# A nanobody against a Ferrovum transcriptional regulator

The starting design was a 118-residue nanobody that lay across the N-terminal helix of its target, a transcriptional regulator from Ferrovum.

Target sequence: MKPILLAYLRTLSVSQKDELAHACNTSIGYIRKACSKGQLLSPERCVLIEQISQGVVTRKDLRPDDWHLIWPEKKQDWSMPLTQGSTN

Starting nanobody: QVQLVESGGGLVQPGGSLRLSCAASGFSISNYLMNWYRQVPGQGLEWVTSIDDDLDTFYADSVKGRFTVSRDNPKSTVSLQMNSLKPEDTGVYYCMALEKNSFGKNHWGQGTQVTVSS

Structure prediction before any mutation:
Amino acid sequence: MKPILLAYLRTLSVSQKDELAHACNTSIGYIRKACSKGQLLSPERCVLIEQISQGVVTRKDLRPDDWHLIWPEKKQDWSMPLTQGSTN
Amino acid sequence: QVQLVESGGGLVQPGGSLRLSCAASGFSISNYLMNWYRQVPGQGLEWVTSIDDDLDTFYADSVKGRFTVSRDNPKSTVSLQMNSLKPEDTGVYYCMALEKNSFGKNHWGQGTQVTVSS
Repeated sequence: MKPILLAYLRTLSVSQKDELAHACNTSIGYIRKACSKGQLLSPERCVLIEQISQGVVTRKDLRPDDWHLIWPEKKQDWSMPLTQGSTN
Repeated sequence: QVQLVESGGGLVQPGGSLRLSCAASGFSISNYLMNWYRQVPGQGLEWVTSIDDDLDTFYADSVKGRFTVSRDNPKSTVSLQMNSLKPEDTGVYYCMALEKNSFGKNHWGQGTQVTVSS
């Protein structure tokens, strides 16, 4: 588990942490325990965290060893994400 | 107008050092998580380090012990001291400000090139 997730969680209020965890069908306690034990979050949860965080925490951050096997289409997203949110 | 501008990039030999700076204008960085990312050729964007408003620091394993992040809120600047540089540190380094209590509202700089050439 990458430290960026822990850093991002520090930017959230208590209620926002709960919102994030509920959106991921889990609890904040589970997420924190997974981080402390170095456990991977499911691919679904990685996508949800990336979406909720607006790209601050990415699937690559959460699964550094196998993200390219799960999401091979994301290999071409190596450029700066300056306008990714605004181009939708 | 909100803007982040990185500077201090350049060409350096392996084992060398560089100090990057990120200057913010149009907003106060006091309540932001300040971040450095890098874009490595042929790779995705990679998180490097963060420093929060309480001055706690976070580092990617690949840079821990070699890089030091700091911030100067009165001057609206963030610095990245990079020591013991390696060819794999080559990339474009971006500063990013993450607003608290926003679920990830953020501002990005334009980037500064760092090249470590053997």

All structures and binding changes described here were predicted by computation, and none was observed experimentally. Numbering runs sequentially along each chain and follows no antibody scheme.

In CDR2, Asp52, Asp56 and Phe58 gathered around target Arg10, while Leu33 of CDR1 covered target Ala7 and Thr11. CDR3 made backbone hydrogen bonds through Asn101 and Phe103. The framework also took part, with Trp47 against target Pro3 and Ile4, and Leu45 and Trp108 against target Pro81.

## CDR2 and the N-terminal helix

The first variant combined Y59R and S102R. Binder Tyr59 had only grazed target Pro3, and Ser102 had brushed target Gln16 and Gln54. The calculation had no real preference, so the starting design remained the incumbent. The arginines merely skimmed target Pro3 and Gln16, respectively, and probably lay too far out to matter.

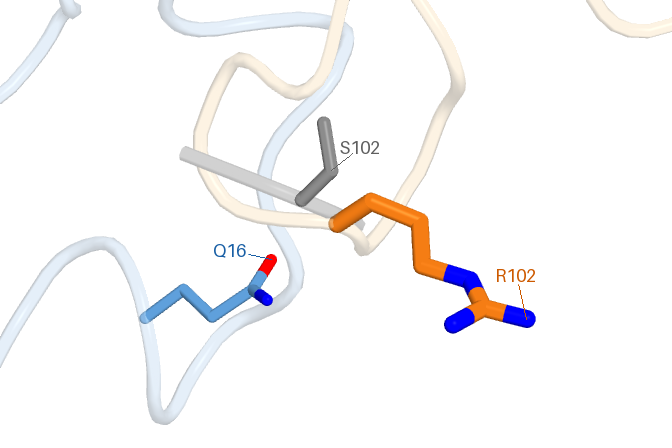
S102R beside target Gln16, with the old side chain in gray, the new one in orange and the target in blue. Each close-up shows one of several predicted models, with close polar atoms joined by dashes; the discussion ignores those that don't recur across predictions.

D56L replaced an aspartate that lay against target Arg10 and formed a salt bridge with it. This variant was strongly favored and became the incumbent. Leu56 still rested on the arginine, binder Asp54 took up a salt bridge to it, and binder Phe58 gained contact with target Leu6. With other carboxylates available nearby, Asp56 may have cost more to desolvate than its salt bridge returned.

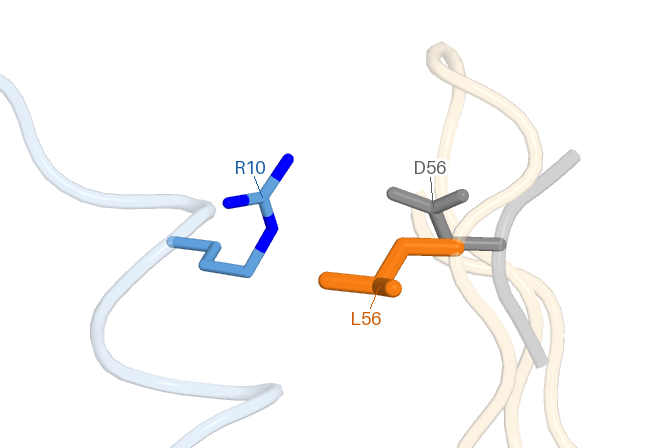
D56L beside target Arg10.

Next, L56D was paired with K100A, changing the leucine on target Arg10 and a lysine on target Thr11. The calculation strongly disfavored the pair. Asp56 recovered its salt bridge, while Ala100 scarcely reached the threonine. Undoing the previous gain could explain the result, leaving the lysine's share unknown.

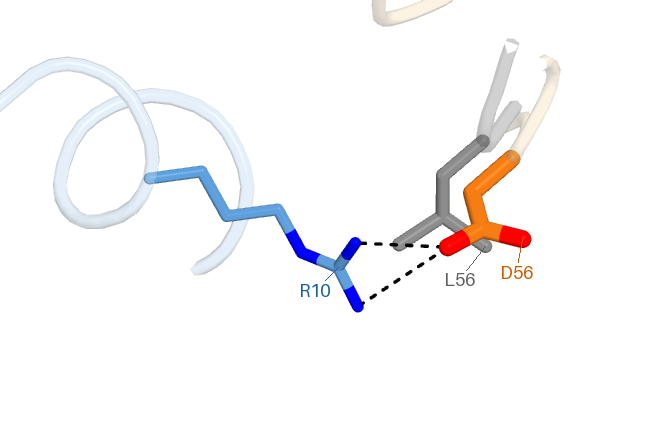
L56D beside target Arg10.

F58M removed a ring that spanned target Leu6, Ala7 and Arg10, and it was disfavored. Methionine kept the first two contacts and reached target Pro3, but left the arginine. A flexible chain was presumably a poor replacement for the flat phenyl face.

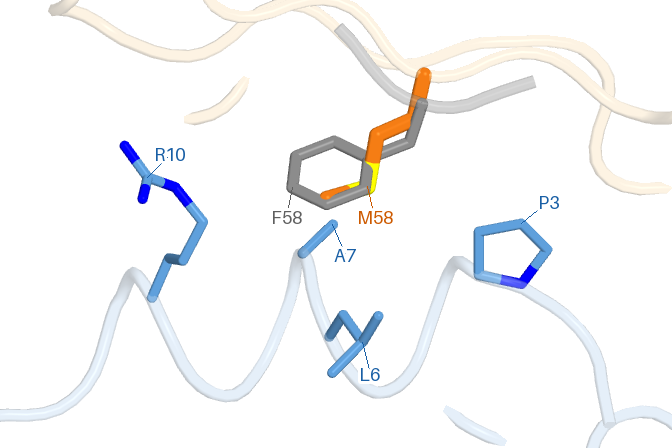
F58M with target Pro3, Leu6, Ala7 and Arg10.

F58P put proline in place of the same ring. The calculation disfavored it heavily. Only a contact with target Pro3 was left, suggesting that proline was too short to cover the helix; it may also have strained the binder's strand.

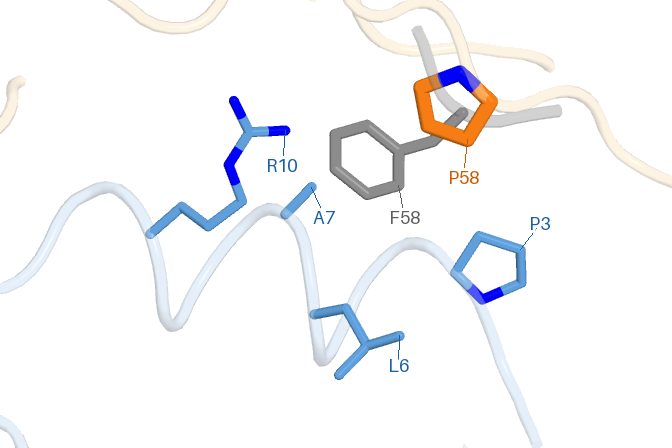
F58P with target Pro3, Leu6, Ala7 and Arg10.

D54R and E99L came together. Binder Asp54 had been bridging to target Arg10, whereas Glu99 had no lasting partner on the target. The pair was favored and carried forward. Arg54 only brushed target Arg10, Leu99 made no steady contact, and binder Phe103 lost its backbone hydrogen bond to target Gln54. These contacts did not explain the gain. Shedding negative charge might have helped, but neither substitution was tested alone.

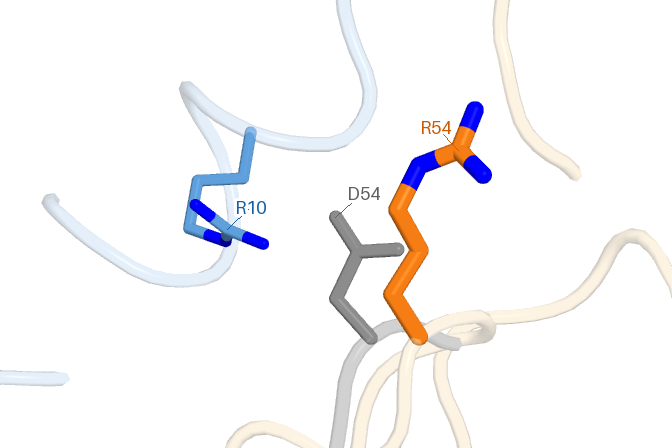
D54R beside target Arg10.

## The loop around target Gln54, and the Arg10 site

N106R lengthened a CDR3 residue that had hardly reached target Val56. The calculation favored it, making this the new incumbent. Arg106 lay along that valine and hydrogen-bonded to the backbone of target Gln54, while binder Leu45 regained contact with target Pro81. The likely advantage was reach, with an aliphatic stem for the valine and a donor at the tip for the backbone carbonyl.

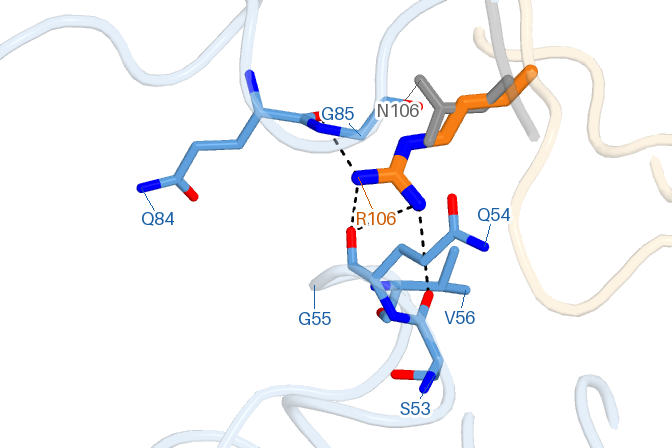
N106R among target Ser53, Gln54, Gly55, Val56, Gln84 and Gly85.

D52S with F58Y altered both an aspartate salt-bridged to target Arg10 and the ring over target Leu6, Ala7 and Arg10. This variant was disfavored. Ser52 barely met the arginine, and Tyr58 exchanged it for target Pro3; binder Leu45 also shifted from target Pro81 to Met80. A looser hold on the arginine was the plausible cause, though the two substitutions could not be separated.

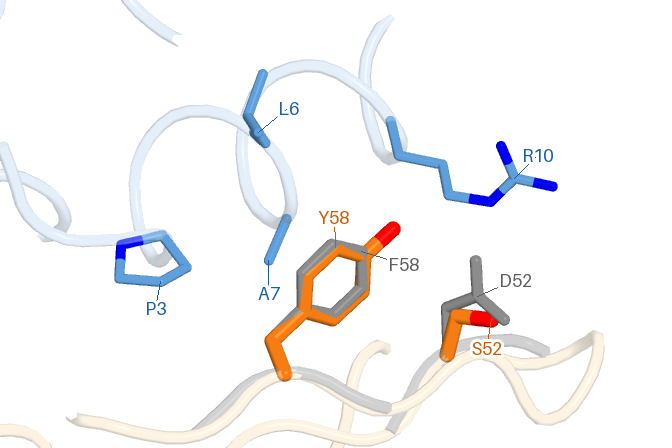
F58Y and D52S with target Pro3, Leu6, Ala7 and Arg10.

G104V added a side chain where glycine had lightly touched target Ser53, Gln54, Val56 and Gly85. It was neither favored nor disfavored, and glycine stayed. Valine settled against target Ser53 and Gln54, and binder Phe58 picked up target Pro3. Apparently there was room, but little to gain from a nonpolar group beside polar residues.

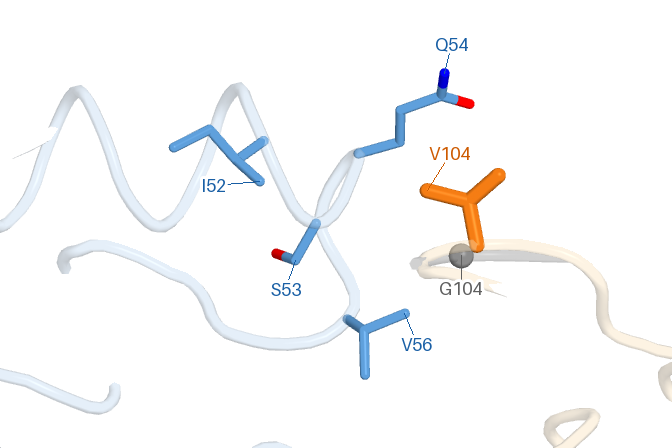
G104V with target Ile52, Ser53, Gln54 and Val56.

L33I and D52R changed the leucine over target Ala7 and Thr11 and the aspartate paired with target Arg10. The calculation strongly disfavored the combination. It gave no reliable placement of the nanobody, so new contacts could not be read. Repulsion between arginines was a reasonable suspect, although the branched isoleucine may have contributed.

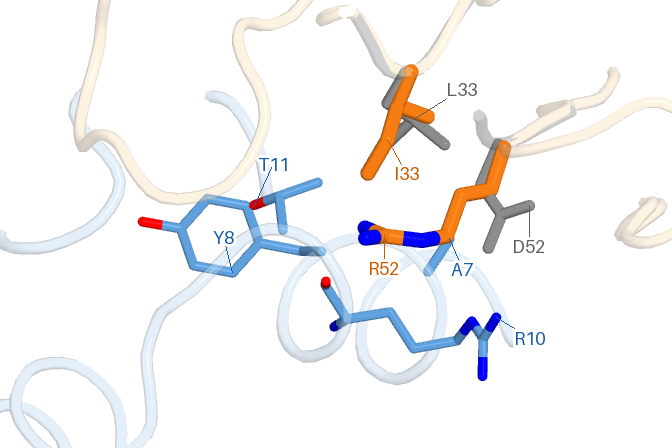
D52R and L33I laid onto the earlier design's pose, with target Ala7, Tyr8, Arg10 and Thr11.

## Along CDR3

R106K exchanged the arginine that contacted target Val56 and the Gln54 backbone. The outcome was essentially unchanged, and arginine was retained. Lysine reproduced both interactions, although binder Leu45 slipped off target Pro81. Either long, positively charged donor seemed to serve.

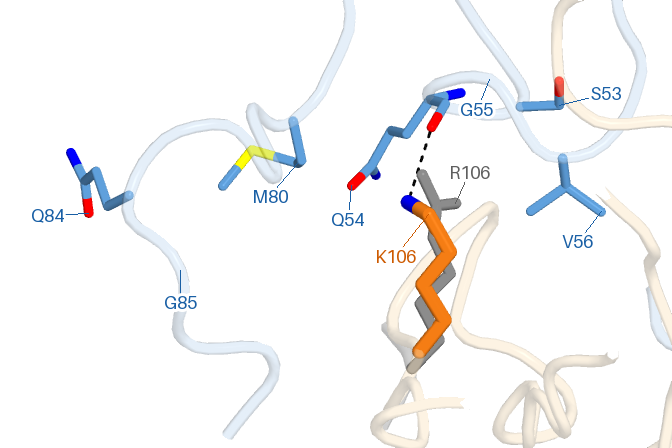
R106K with nearby target residues, including Gln54, Gly55 and Val56.

F103M replaced a ring nestled among target Leu12, Gln16, Glu19 and Ile52, at a position whose backbone hydrogen-bonded to target Tyr8. The calculation rated it level with the incumbent, which stood. Methionine kept the hydrogen bond and the contacts with target Leu12 and Gln16, suggesting that the ring's wider reach added little.

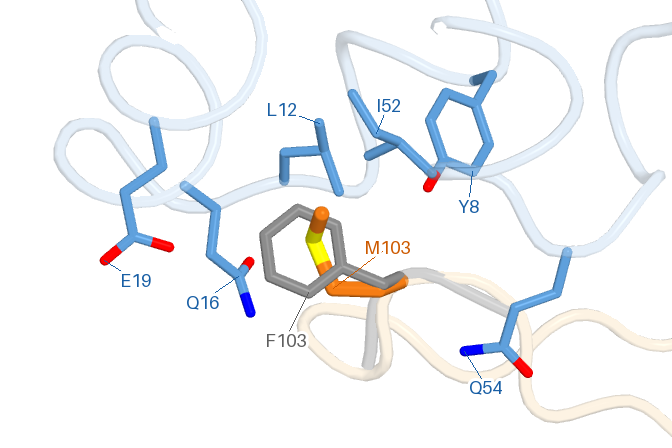
F103M with target Tyr8, Leu12, Gln16, Glu19, Ile52 and Gln54.

N101L changed an asparagine whose side chain hydrogen-bonded to the backbone of target Ser13, and whose main chain bonded to target Thr11 and Gln16. No preference emerged, so asparagine remained. Leucine preserved the main-chain bonds and leaned on target Leu12, Ser13 and Gln16, perhaps making up for the lost side-chain bond.

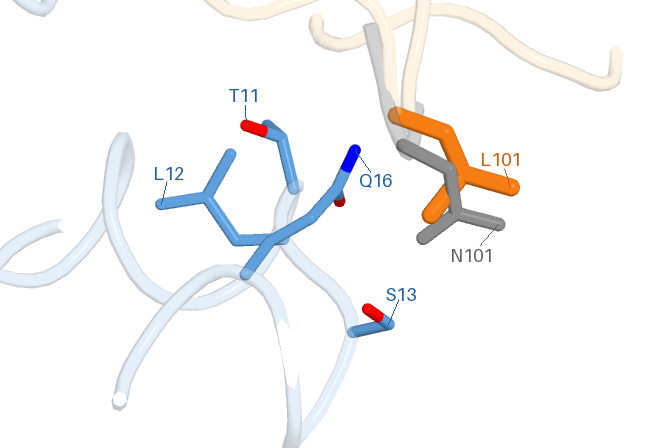
N101L with target Thr11, Leu12, Ser13 and Gln16.

S102Y enlarged the serine that skirted target Gln16 and Gln54. The calculation was indifferent, and the substitution was not kept. Tyrosine only grazed target Leu12 and Gln16. Binder Leu98 gained contact with target Thr11 while binder Asn101 lost its bond to target Ser13, changes that may have canceled.

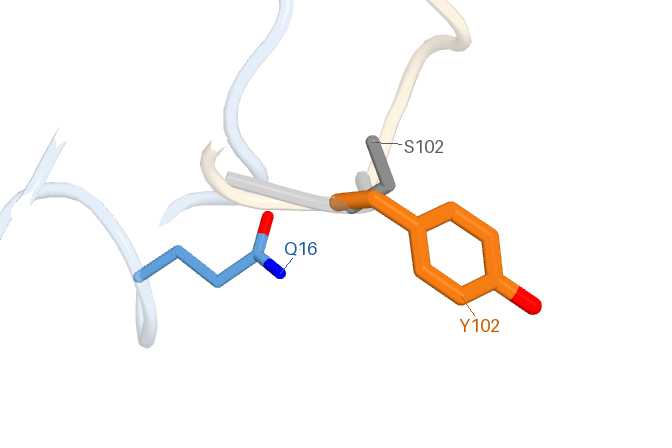
S102Y beside target Gln16.

G104E placed a carboxylate at the glycine near target Ser53, Gln54, Val56 and Gly85. It was disfavored. Glutamate and binder Arg106 both pressed against target Gln54, and binder Phe58 reached target Pro3. Since valine had been tolerated here, the penalty more likely came from charge or length than from simply having a side chain.

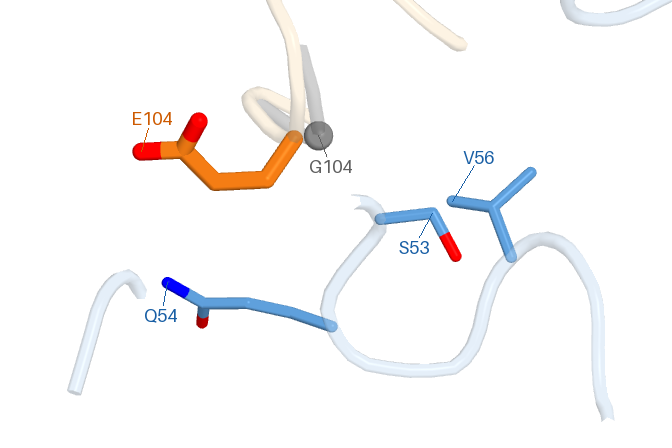
G104E with target Ser53, Gln54 and Val56.

## The helix face around target Arg10

F58L and S102D changed the ring over target Leu6, Ala7 and Arg10 and the serine near target Gln16 and Gln54. Together they were strongly disfavored. Leu58 touched only target Pro3 and Ala7, and Asp102 scarcely met target Gln16. Loss of the ring fitted the earlier results at binder position 58, but the added negative charge could also have hurt.

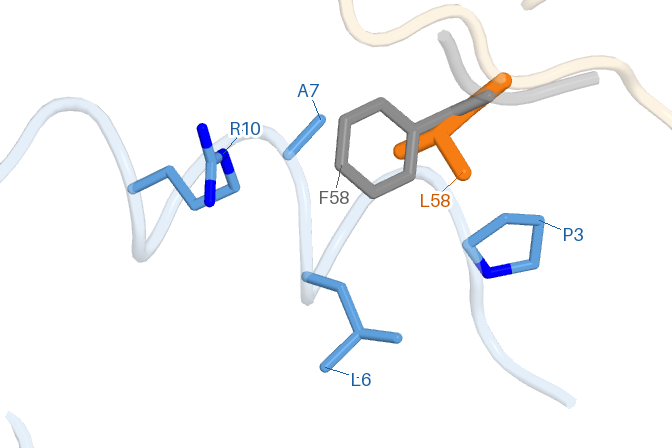
F58L with target Pro3, Leu6, Ala7 and Arg10.

L56T put a small polar residue in place of the leucine resting on target Arg10. The calculation favored neither over the other, and leucine stayed. Threonine kept that contact and added a hydrogen bond to the arginine, while binder Leu45 lost target Pro81. This suggested that the gain from D56L owed more to removing the aspartate than to leucine itself.

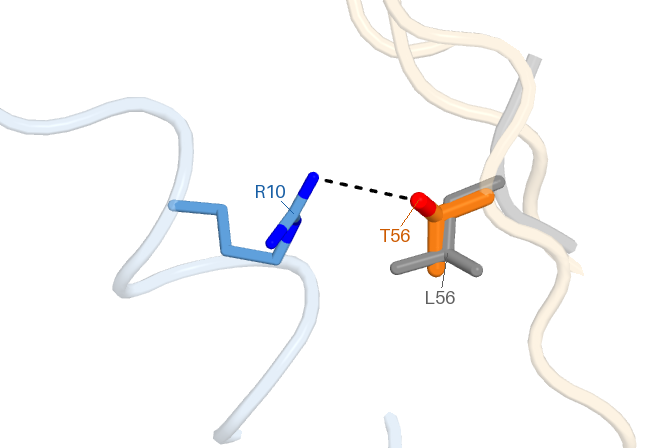
L56T beside target Arg10.

## The interface as a whole

The best design carried D54R, D56L, E99L and N106R. The calculation strongly favored it over the start, and its interface was predicted with confidence.

Final nanobody: QVQLVESGGGLVQPGGSLRLSCAASGFSISNYLMNWYRQVPGQGLEWVTSIDDRLLTFYADSVKGRFTVSRDNPKSTVSLQMNSLKPEDTGVYYCMALLKNSFGKRHWGQGTQVTVSS

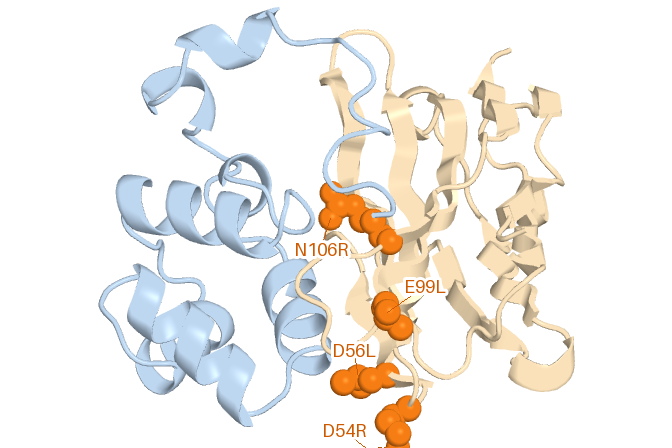
The final complex, with the target in pale blue, the binder in pale orange and the side chains that differ from the start as orange spheres.

The predictions favored a binder that surrounded target Arg10 with an aspartate at position 52, an uncharged residue such as leucine or threonine at 56, and phenylalanine at 58. Every replacement of that ring lost its contact with the arginine. The case for Asp52 was less direct, because it was only changed alongside other residues. At binder position 106, they favored arginine or lysine reaching target Val56 and the Gln54 backbone.

Binder positions 101 and 103 accepted the hydrophobic replacements tried, with their main-chain hydrogen bonds intact. Binder Leu33, Leu45, Trp47, Leu98 and Trp108 supplied further nonpolar contact, though none was varied alone. The changes to avoid, by these predictions, were giving up Phe58, placing an acid at 56 or 104, and probably removing or reversing the charge at 52.